# Minibinder variants against excinuclease ABC subunit C

The target is excinuclease ABC subunit C from Flavobacteriales.

Target sequence: MHYLYILYSKKLDRFYIGETSDIKARIQKHHSKHYKQAFTGKADDWELVLKFETLSKEDAIFLEKFIKRMKSKKFIRKIVDNPGILKDILEKK

Starting binder sequence: NSAQAMREYEATIIAIYIFLAFAEYRILKKASKKKRKSAEKAMDEMMAEFAGFLDQPVKKGQAKKAKKMMKKLKKKVKALKKKVAQ

Here is the predicted structure of the unmutated complex.
Amino acid sequence: MHYLYILYSKKLDRFYIGETSDIKARIQKHHSKHYKQAFTGKADDWELVLKFETLSKEDAIFLEKFIKRMKSKKFIRKIVDNPGILKDILEKK
Amino acid sequence: NSAQAMREYEATIIAIYIFLAFAEYRILKKASKKKRKSAEKAMDEMMAEFAGFLDQPVKKGQAKKAKKMMKKLKKKVKALKKKVAQ
């Protein structure tokens, strides 16, 4: 199983987009001391706002790359509010 | 009515997002190593143009402008596909 995930920091008003095969381990890593210098280490309030299961790692990477390239908080908010957008994208692939 | 116009705007915006996602995937997957950098730059420019459009106020007529934006991006993608295929 593989996942596209989105974190949100209220303090920073910023999203983080990633992919992983183990969502629990990855979330714990974002909050650890070893992650202080990473992007998500800039705040302590990162909250998981989307977990979207994909059948393959390649699909999760595809979605991650597209969301990042759009550079749009507005688009990310639409996705969080309606994850069916991601399903539609993958079905048309 | 204004509710219908807003629904058309939102549907068109979502359609543009989906169109650009597939365009990027297919074009960059097929681009040769020599053409990949310029193709990435062209895709970045199209995405930036669309992002700028999204920053405009959603006023009367914006749904019509969104459809024009989609036509414009379709033409650019078609031209880029030809350039990458050469």
């Amino acid at each position: 199983m593989h996942y596209l995930y989105i974190l949100y920091s209220k303090k920073l008003d910023r999203f983080y987009i990633g992919e992983t095969s183990d969502i629990k381990a990855r979330i714990q890593k974002h909050h650890s001391k070893h992650y202080k210098q990473a992007f998500t280490g800039k705040a302590d309030d990162w909250e998981l706002v989307l977990k979207f299961e994909t059948l393959s790692k390649e699909d999760a990477i595809f979605l991650e790359k597209f969301i990042k390239r759009m550079k749009s908080k507005k688009f990310i908010r639409k996705i969080v509010d309606n994850p069916g957008i991601l399903k539609d994208i993958l079905e048309k692939k | 009515n204004s509710a219908q116009a807003m629904r058309e705007y939102e549907a068109t915006i979502i359609a543009i997002y989906i169109f650009l996602a597939f365009a990027e995937y297919r074009i960059l997957k097929k681009a040769s190593k020599k053409k990949r950098k310029s193709a990435e730059k062209a895709m970045d420019e199209m995405m930036a143009e669309f992002a700028g459009f999204l920053d405009q106020p959603v006023k009367k007529g914006q749904a019509k402008k969104a459809k024009k934006m989609m036509k414009k991006l379709k033409k650019k993608v078609k031209a880029l596909k030809k350039k990458v295929a050469q």

All structures and binding effects described here are computed predictions; none has been measured in a laboratory.

## M47K

With M47K in helix 2, the binder ends up with better predicted binding than the starting design. M47 rests against target R69 and M70. The lysine keeps the M70 contact and adds a hydrogen bond to the backbone of R69, while binder L20, A21 and F22 gain packing. However, binder E24 and D44 lose their salt bridges to R69, so the benefit may reflect a wider adjustment particular to this sequence. The mutant becomes the incumbent.

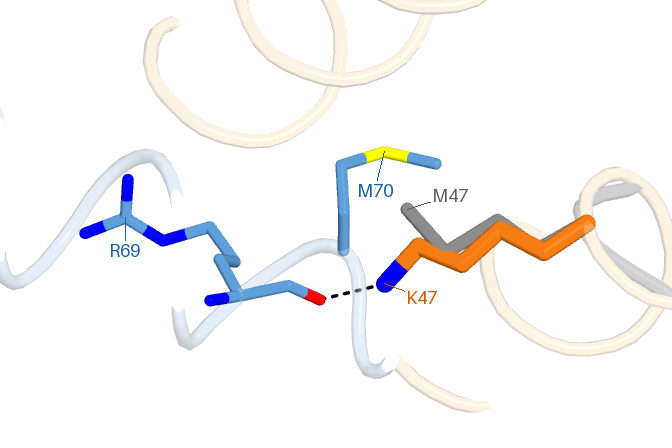
M47K beside target R69 and M70, with the old binder laid onto the new pose, the old side chain gray, the new one orange and target residues blue. These views use one predicted model apiece and draw its polar contacts as dashes; the text counts only contacts that most of the models share.

## D44E

In terms of binding, D44E presumably leaves the binder on par with the incumbent. The helix 2 aspartate forms a salt bridge with target K71, which the longer glutamate only grazes. Keeping a negative charge near this basic patch may be enough here. The mutation is not kept.

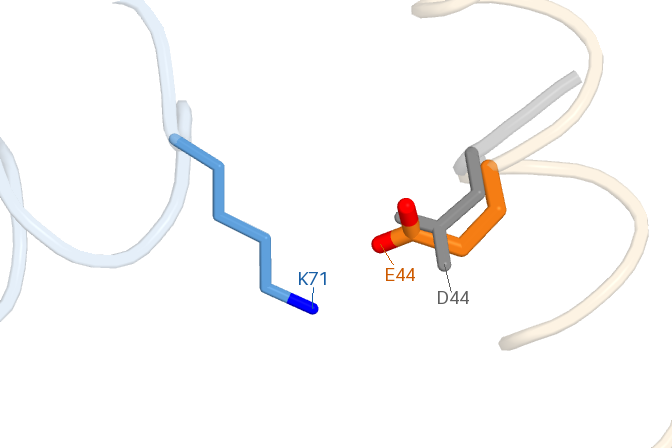
D44E with target K71.

## F22L

Compared with the incumbent, F22L produces tighter predicted binding. In helix 1, F22 touches target F62, F66, I89, K92 and K93, whereas leucine reaches only K92. In exchange, binder E24 and D44 recover their salt bridges with target R69, and binder Y25 settles against target K93. The smaller hydrophobic side chain may let the rest of the interface seat better. F22L joins M47K in the incumbent.

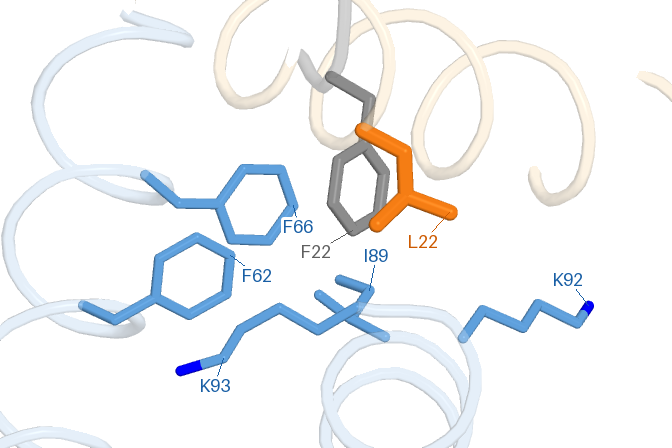
F22L among target F62, F66, I89, K92 and K93.

## E24S

As for E24S, the binder is predicted to bind far worse. E24, in helix 1, lies along target R69 and pairs with its charge. Serine is short and neutral and makes no lasting contact. Binder E40 picks up a salt bridge to R69, apparently a poor substitute, and binder D44 loses its bridge to target K71.

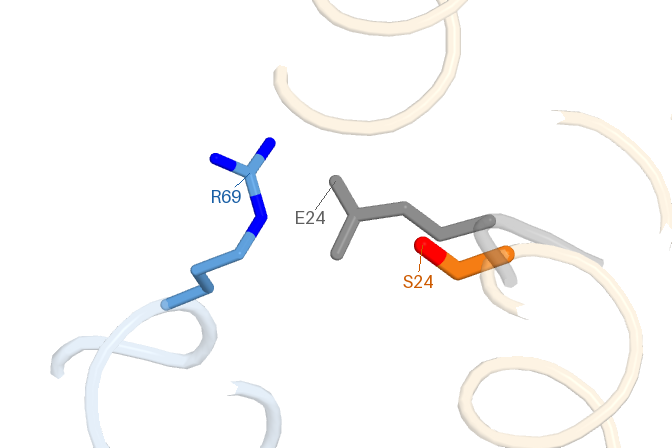
E24S with target R69.

## K47E

K47E presumably makes the binder far inferior to the incumbent at binding the target. Glutamate still touches target M70, but it cannot donate lysine's hydrogen bond to the backbone of target R69. Salt bridges from binder D44 to target K71 and binder D55 to target K74 also go. An acid might seem well suited to a site near arginine, but here it probably faces a backbone carbonyl that repels it.

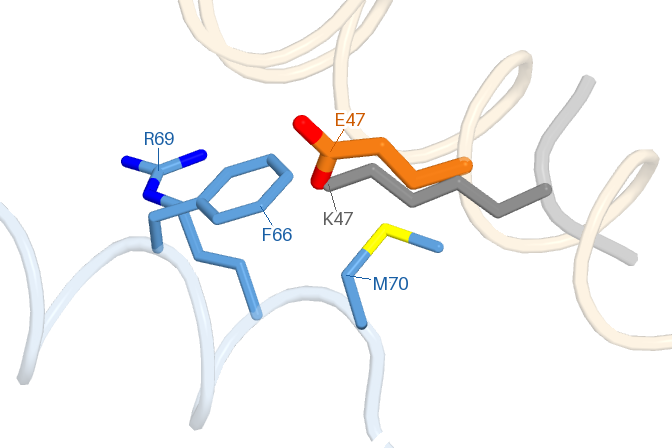
K47E near target F66, R69 and M70.

## E40Q

Against the incumbent, E40Q gives looser binding in the prediction. E40, in helix 2, only brushes target R69, and glutamine has no persistent contact. Binder D44 also loses its salt bridges with target R69 and K71. The charge at position 40 may help hold this stretch of helix near the basic patch, since electrostatic attraction needs no close packing.

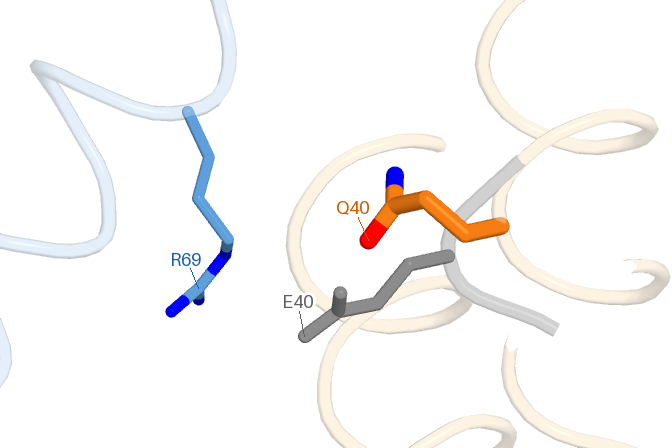
E40Q with target R69.

## R26Y

With R26Y, modelled binding ends up much worse. R26, in helix 1, donates a hydrogen bond to the backbone of target K92. Tyrosine gives that up and leans on target K93, as binder L22 now does too. The added packing seems a poor trade for a long, positively charged donor at the end of the target chain.

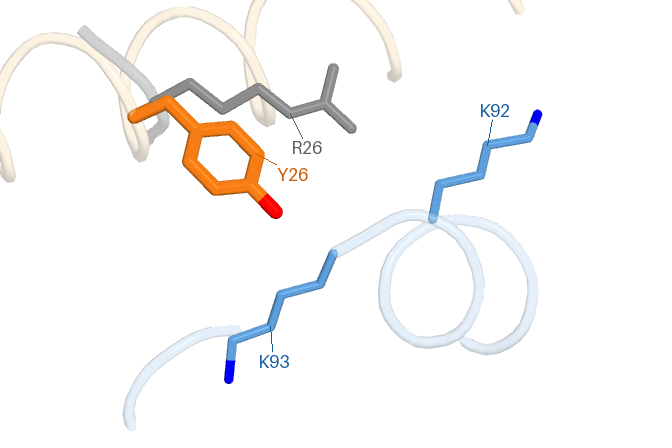
R26Y beside target K92 and K93.

## I18Y

In expected affinity, I18Y puts the binder far below the incumbent. I18, in helix 1, nestles against target I85 and I89, a good match between aliphatic side chains. The tyrosine cannot be placed reliably, so its contacts are unknown. A plausible reading is that the large ring and its hydroxyl do not fit this hydrophobic spot.

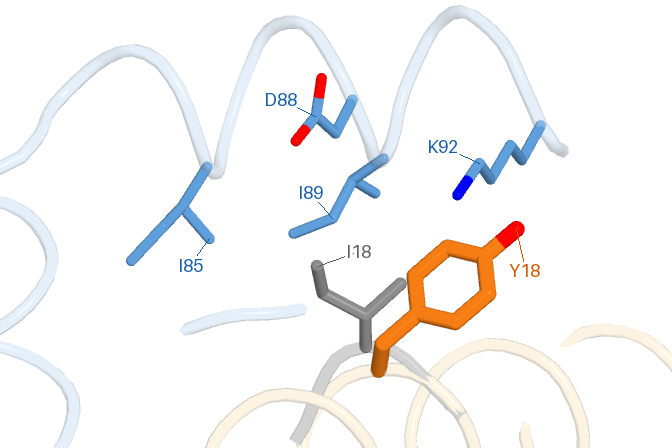
I18Y near target I85, D88, I89 and K92.

## E10W

E10W produces much looser computed binding than the incumbent. The helix 1 glutamate forms a salt bridge with target K78. Tryptophan lies against that lysine without balancing its charge, and binder I13 and Y17 lose their own contacts with it. Both the missing charge and the added bulk may contribute.

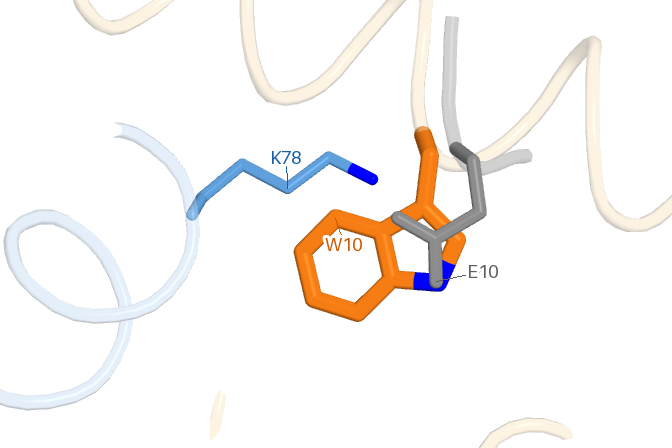
E10W with target K78.

## E24W

As for E24W, the binder ends up with far worse predicted binding. Tryptophan preserves the packing against target R69 and also reaches target F66, but the salt bridge to R69 is gone, as is the one from binder D44 to target K71. With a small and a large neutral residue both faring badly, charge looks like the main requirement at position 24.

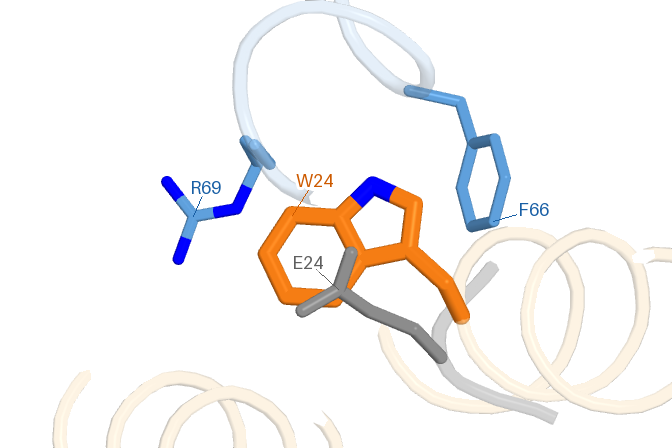
E24W beside target F66 and R69.

## Y17E

For binding the target, Y17E is expected to be far inferior to the incumbent. Y17, in helix 1, sets its ring against target M70, F75 and K78 and forms a hydrogen bond with target S72. The position of the glutamate is too uncertain to interpret. It probably cannot replace a side chain that both covers nonpolar surface and satisfies a polar partner.

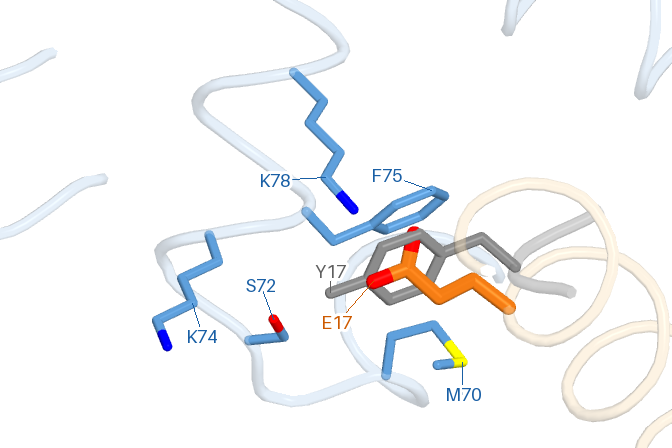
Y17E among target M70, S72, K74, F75 and K78.

## I13D

Relative to the incumbent, I13D yields much weaker predicted binding. I13, in helix 1, rests on target K78, while aspartate hardly reaches it and forms no salt bridge. Binder E10 loses its bridge to K78, and binder I18 parts from target I85. Position 13 seems to serve the lysine's hydrocarbon stem, which a short acid covers poorly.

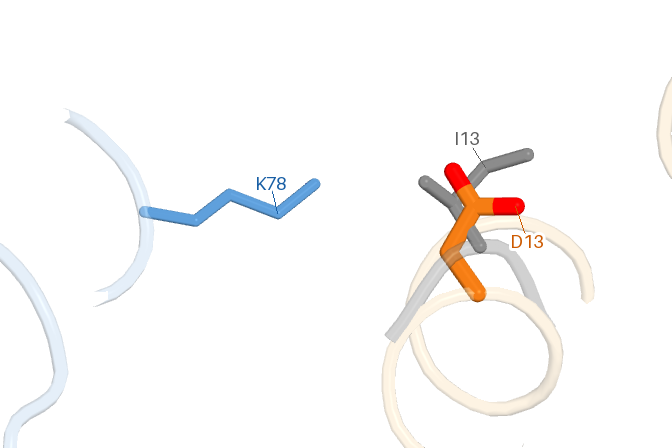
I13D with target K78.

## K47M

With the reversion K47M, the binder is predicted to bind about as well as before. Methionine gives up the backbone hydrogen bond to target R69 but fits against target F66, R69 and M70. Lysine's earlier advantage therefore seems to depend on context, as it does not show once the binder carries L22. The incumbent retains K47.

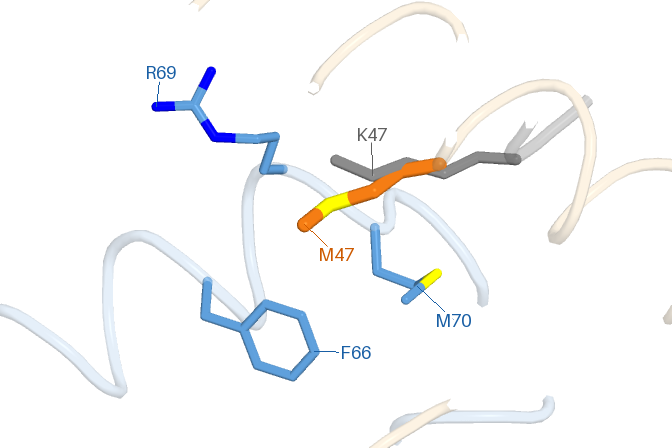
K47M beside target F66, R69 and M70.

## E45D

In terms of binding, E45D presumably leaves the binder level with the incumbent. Neither acid at this helix 2 position makes sustained contact with the target, and the charge is unchanged, which likely explains the tolerance. E45 stays.

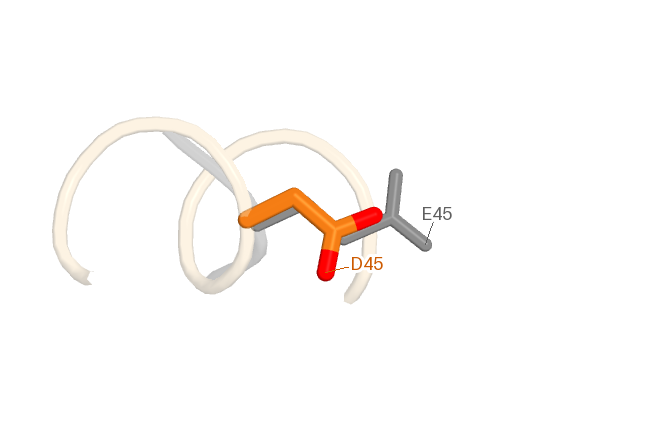
E45D, with no target residue close enough to be drawn.

## D44Y

Compared with the incumbent, D44Y produces far looser modelled binding. D44 now forms salt bridges with target R69 and K71, and tyrosine finds no stable contact in their place. Given that glutamate is tolerated in an earlier background, the loss of negative charge is the likely cause.

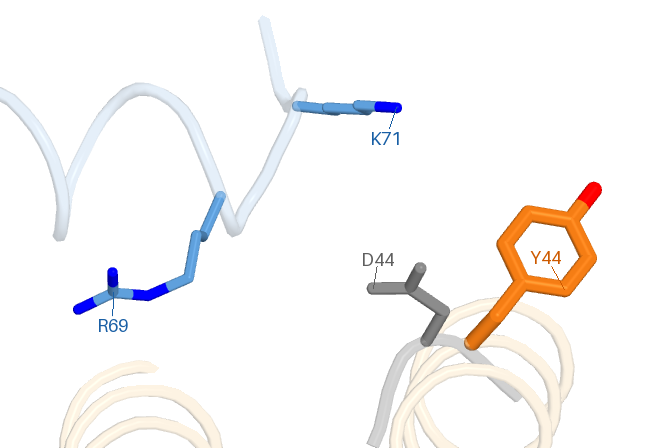
D44Y with target R69 and K71.

## L22I

As for L22I, predicted binding ends up worse. Leucine touches only target K92, while isoleucine also meets target I89 and K93, and binder D44 loses its salt bridge to target K71. As with phenylalanine, broader contact here does not mean a better design. Branching close to the backbone may alter how the helix seats, though the contacts do not settle this.

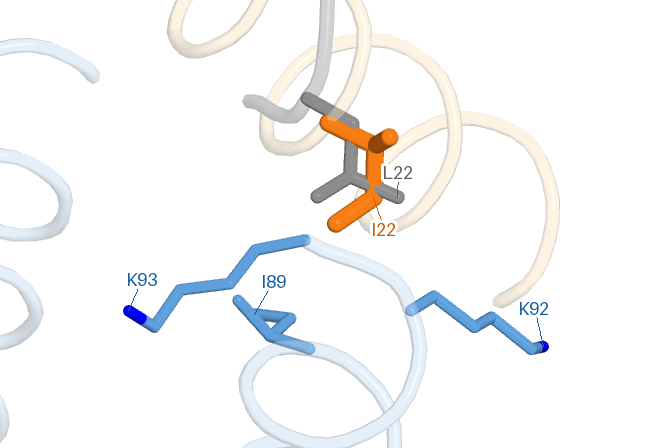
L22I beside target I89, K92 and K93.

## L22E

L22E presumably makes the binder much inferior to the incumbent in affinity. Like leucine, glutamate lies against target K92, and it gains no salt bridge there. Binder I18 slips off target I85, and binder K47 loses its hydrogen bond to target R69. The mutant probably pays for placing an unpaired charge next to hydrophobic surface.

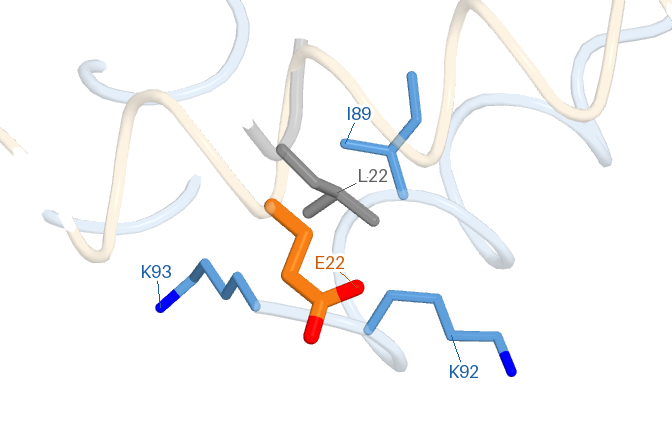
L22E beside target I89, K92 and K93.

## D44L

Set against the incumbent, D44L gives much looser predicted binding. Leucine touches target R69 but cannot reproduce aspartate's salt bridges to R69 and K71. The hydrogen bond from binder K47 to R69 and the salt bridge from binder D55 to target K74 also disappear. This supports the view that position 44 needs an acid.

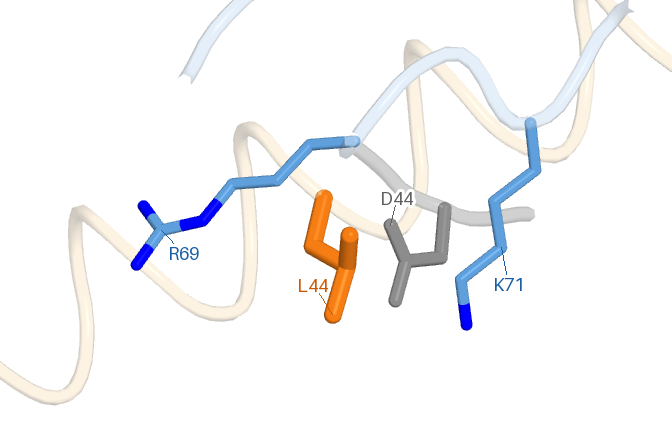
D44L with target R69 and K71.

## A21G

With A21G, the binder ends up binding better in the prediction. In helix 1, the methyl group of A21 presses on target F66. Glycine only skims target F66 and M70, and neighbouring binder L22 now reaches F66. Glycine usually costs helix stability, but here removing the methyl may allow a closer fit. The mutant becomes the incumbent.

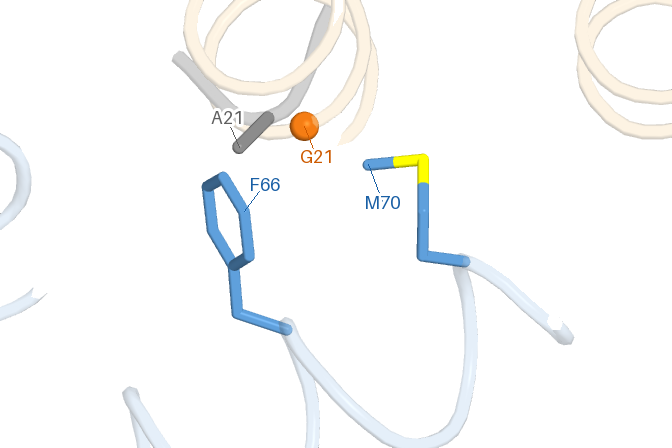
A21G beside target F66 and M70.

## M47K, F22L and A21G together

The best design overall carries M47K, F22L and A21G. It is predicted to bind far better than the starting design, and its interface is modelled with confidence.

Final binder sequence: NSAQAMREYEATIIAIYIFLGLAEYRILKKASKKKRKSAEKAMDEMKAEFAGFLDQPVKKGQAKKAKKMMKKLKKKVKALKKKVAQ

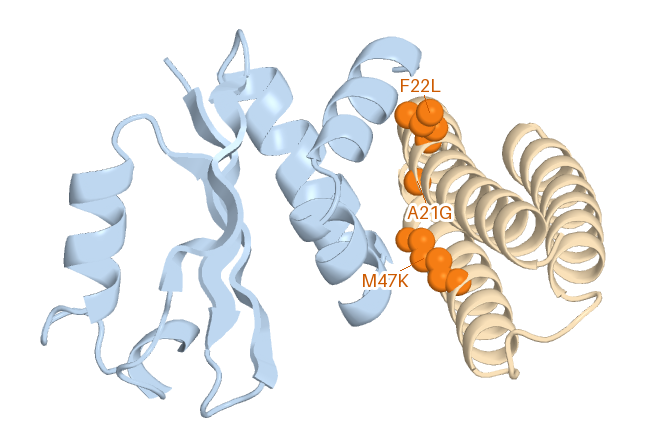
The whole final complex, with the target pale blue, the binder pale orange and the side chains that differ from the start as orange spheres.

## What the predictions favor

Along binder helix 1, the predictions favor a hydrophobic face of carefully limited size. Y17 covers target M70 and F75 while bonding to S72, I14 and I18 meet the patch around target I85 and I89, and Y25 lies against target F62 and K93. Glycine does better than alanine at binder position 21, and leucine does better than phenylalanine, isoleucine or glutamate at 22. Extra bulk at 18 and acids at 13, 17 or 22 are best avoided, even with a target lysine nearby.

Around that face, the predictions favor acids placed to meet the target's basic side chains: binder E10 for K78, E24 for R69, an acid at 44 for R69 and K71, and E40 close to R69. Every neutral replacement tried at these positions lowers predicted affinity, including those that offer hydrophobic packing instead.

The target's backbone also offers partners. Binder R26 bonds to it at K92 and is strongly preferred to tyrosine. At binder position 47, lysine bonds to it at R69, methionine does about as well once L22 is present, and glutamate should be avoided.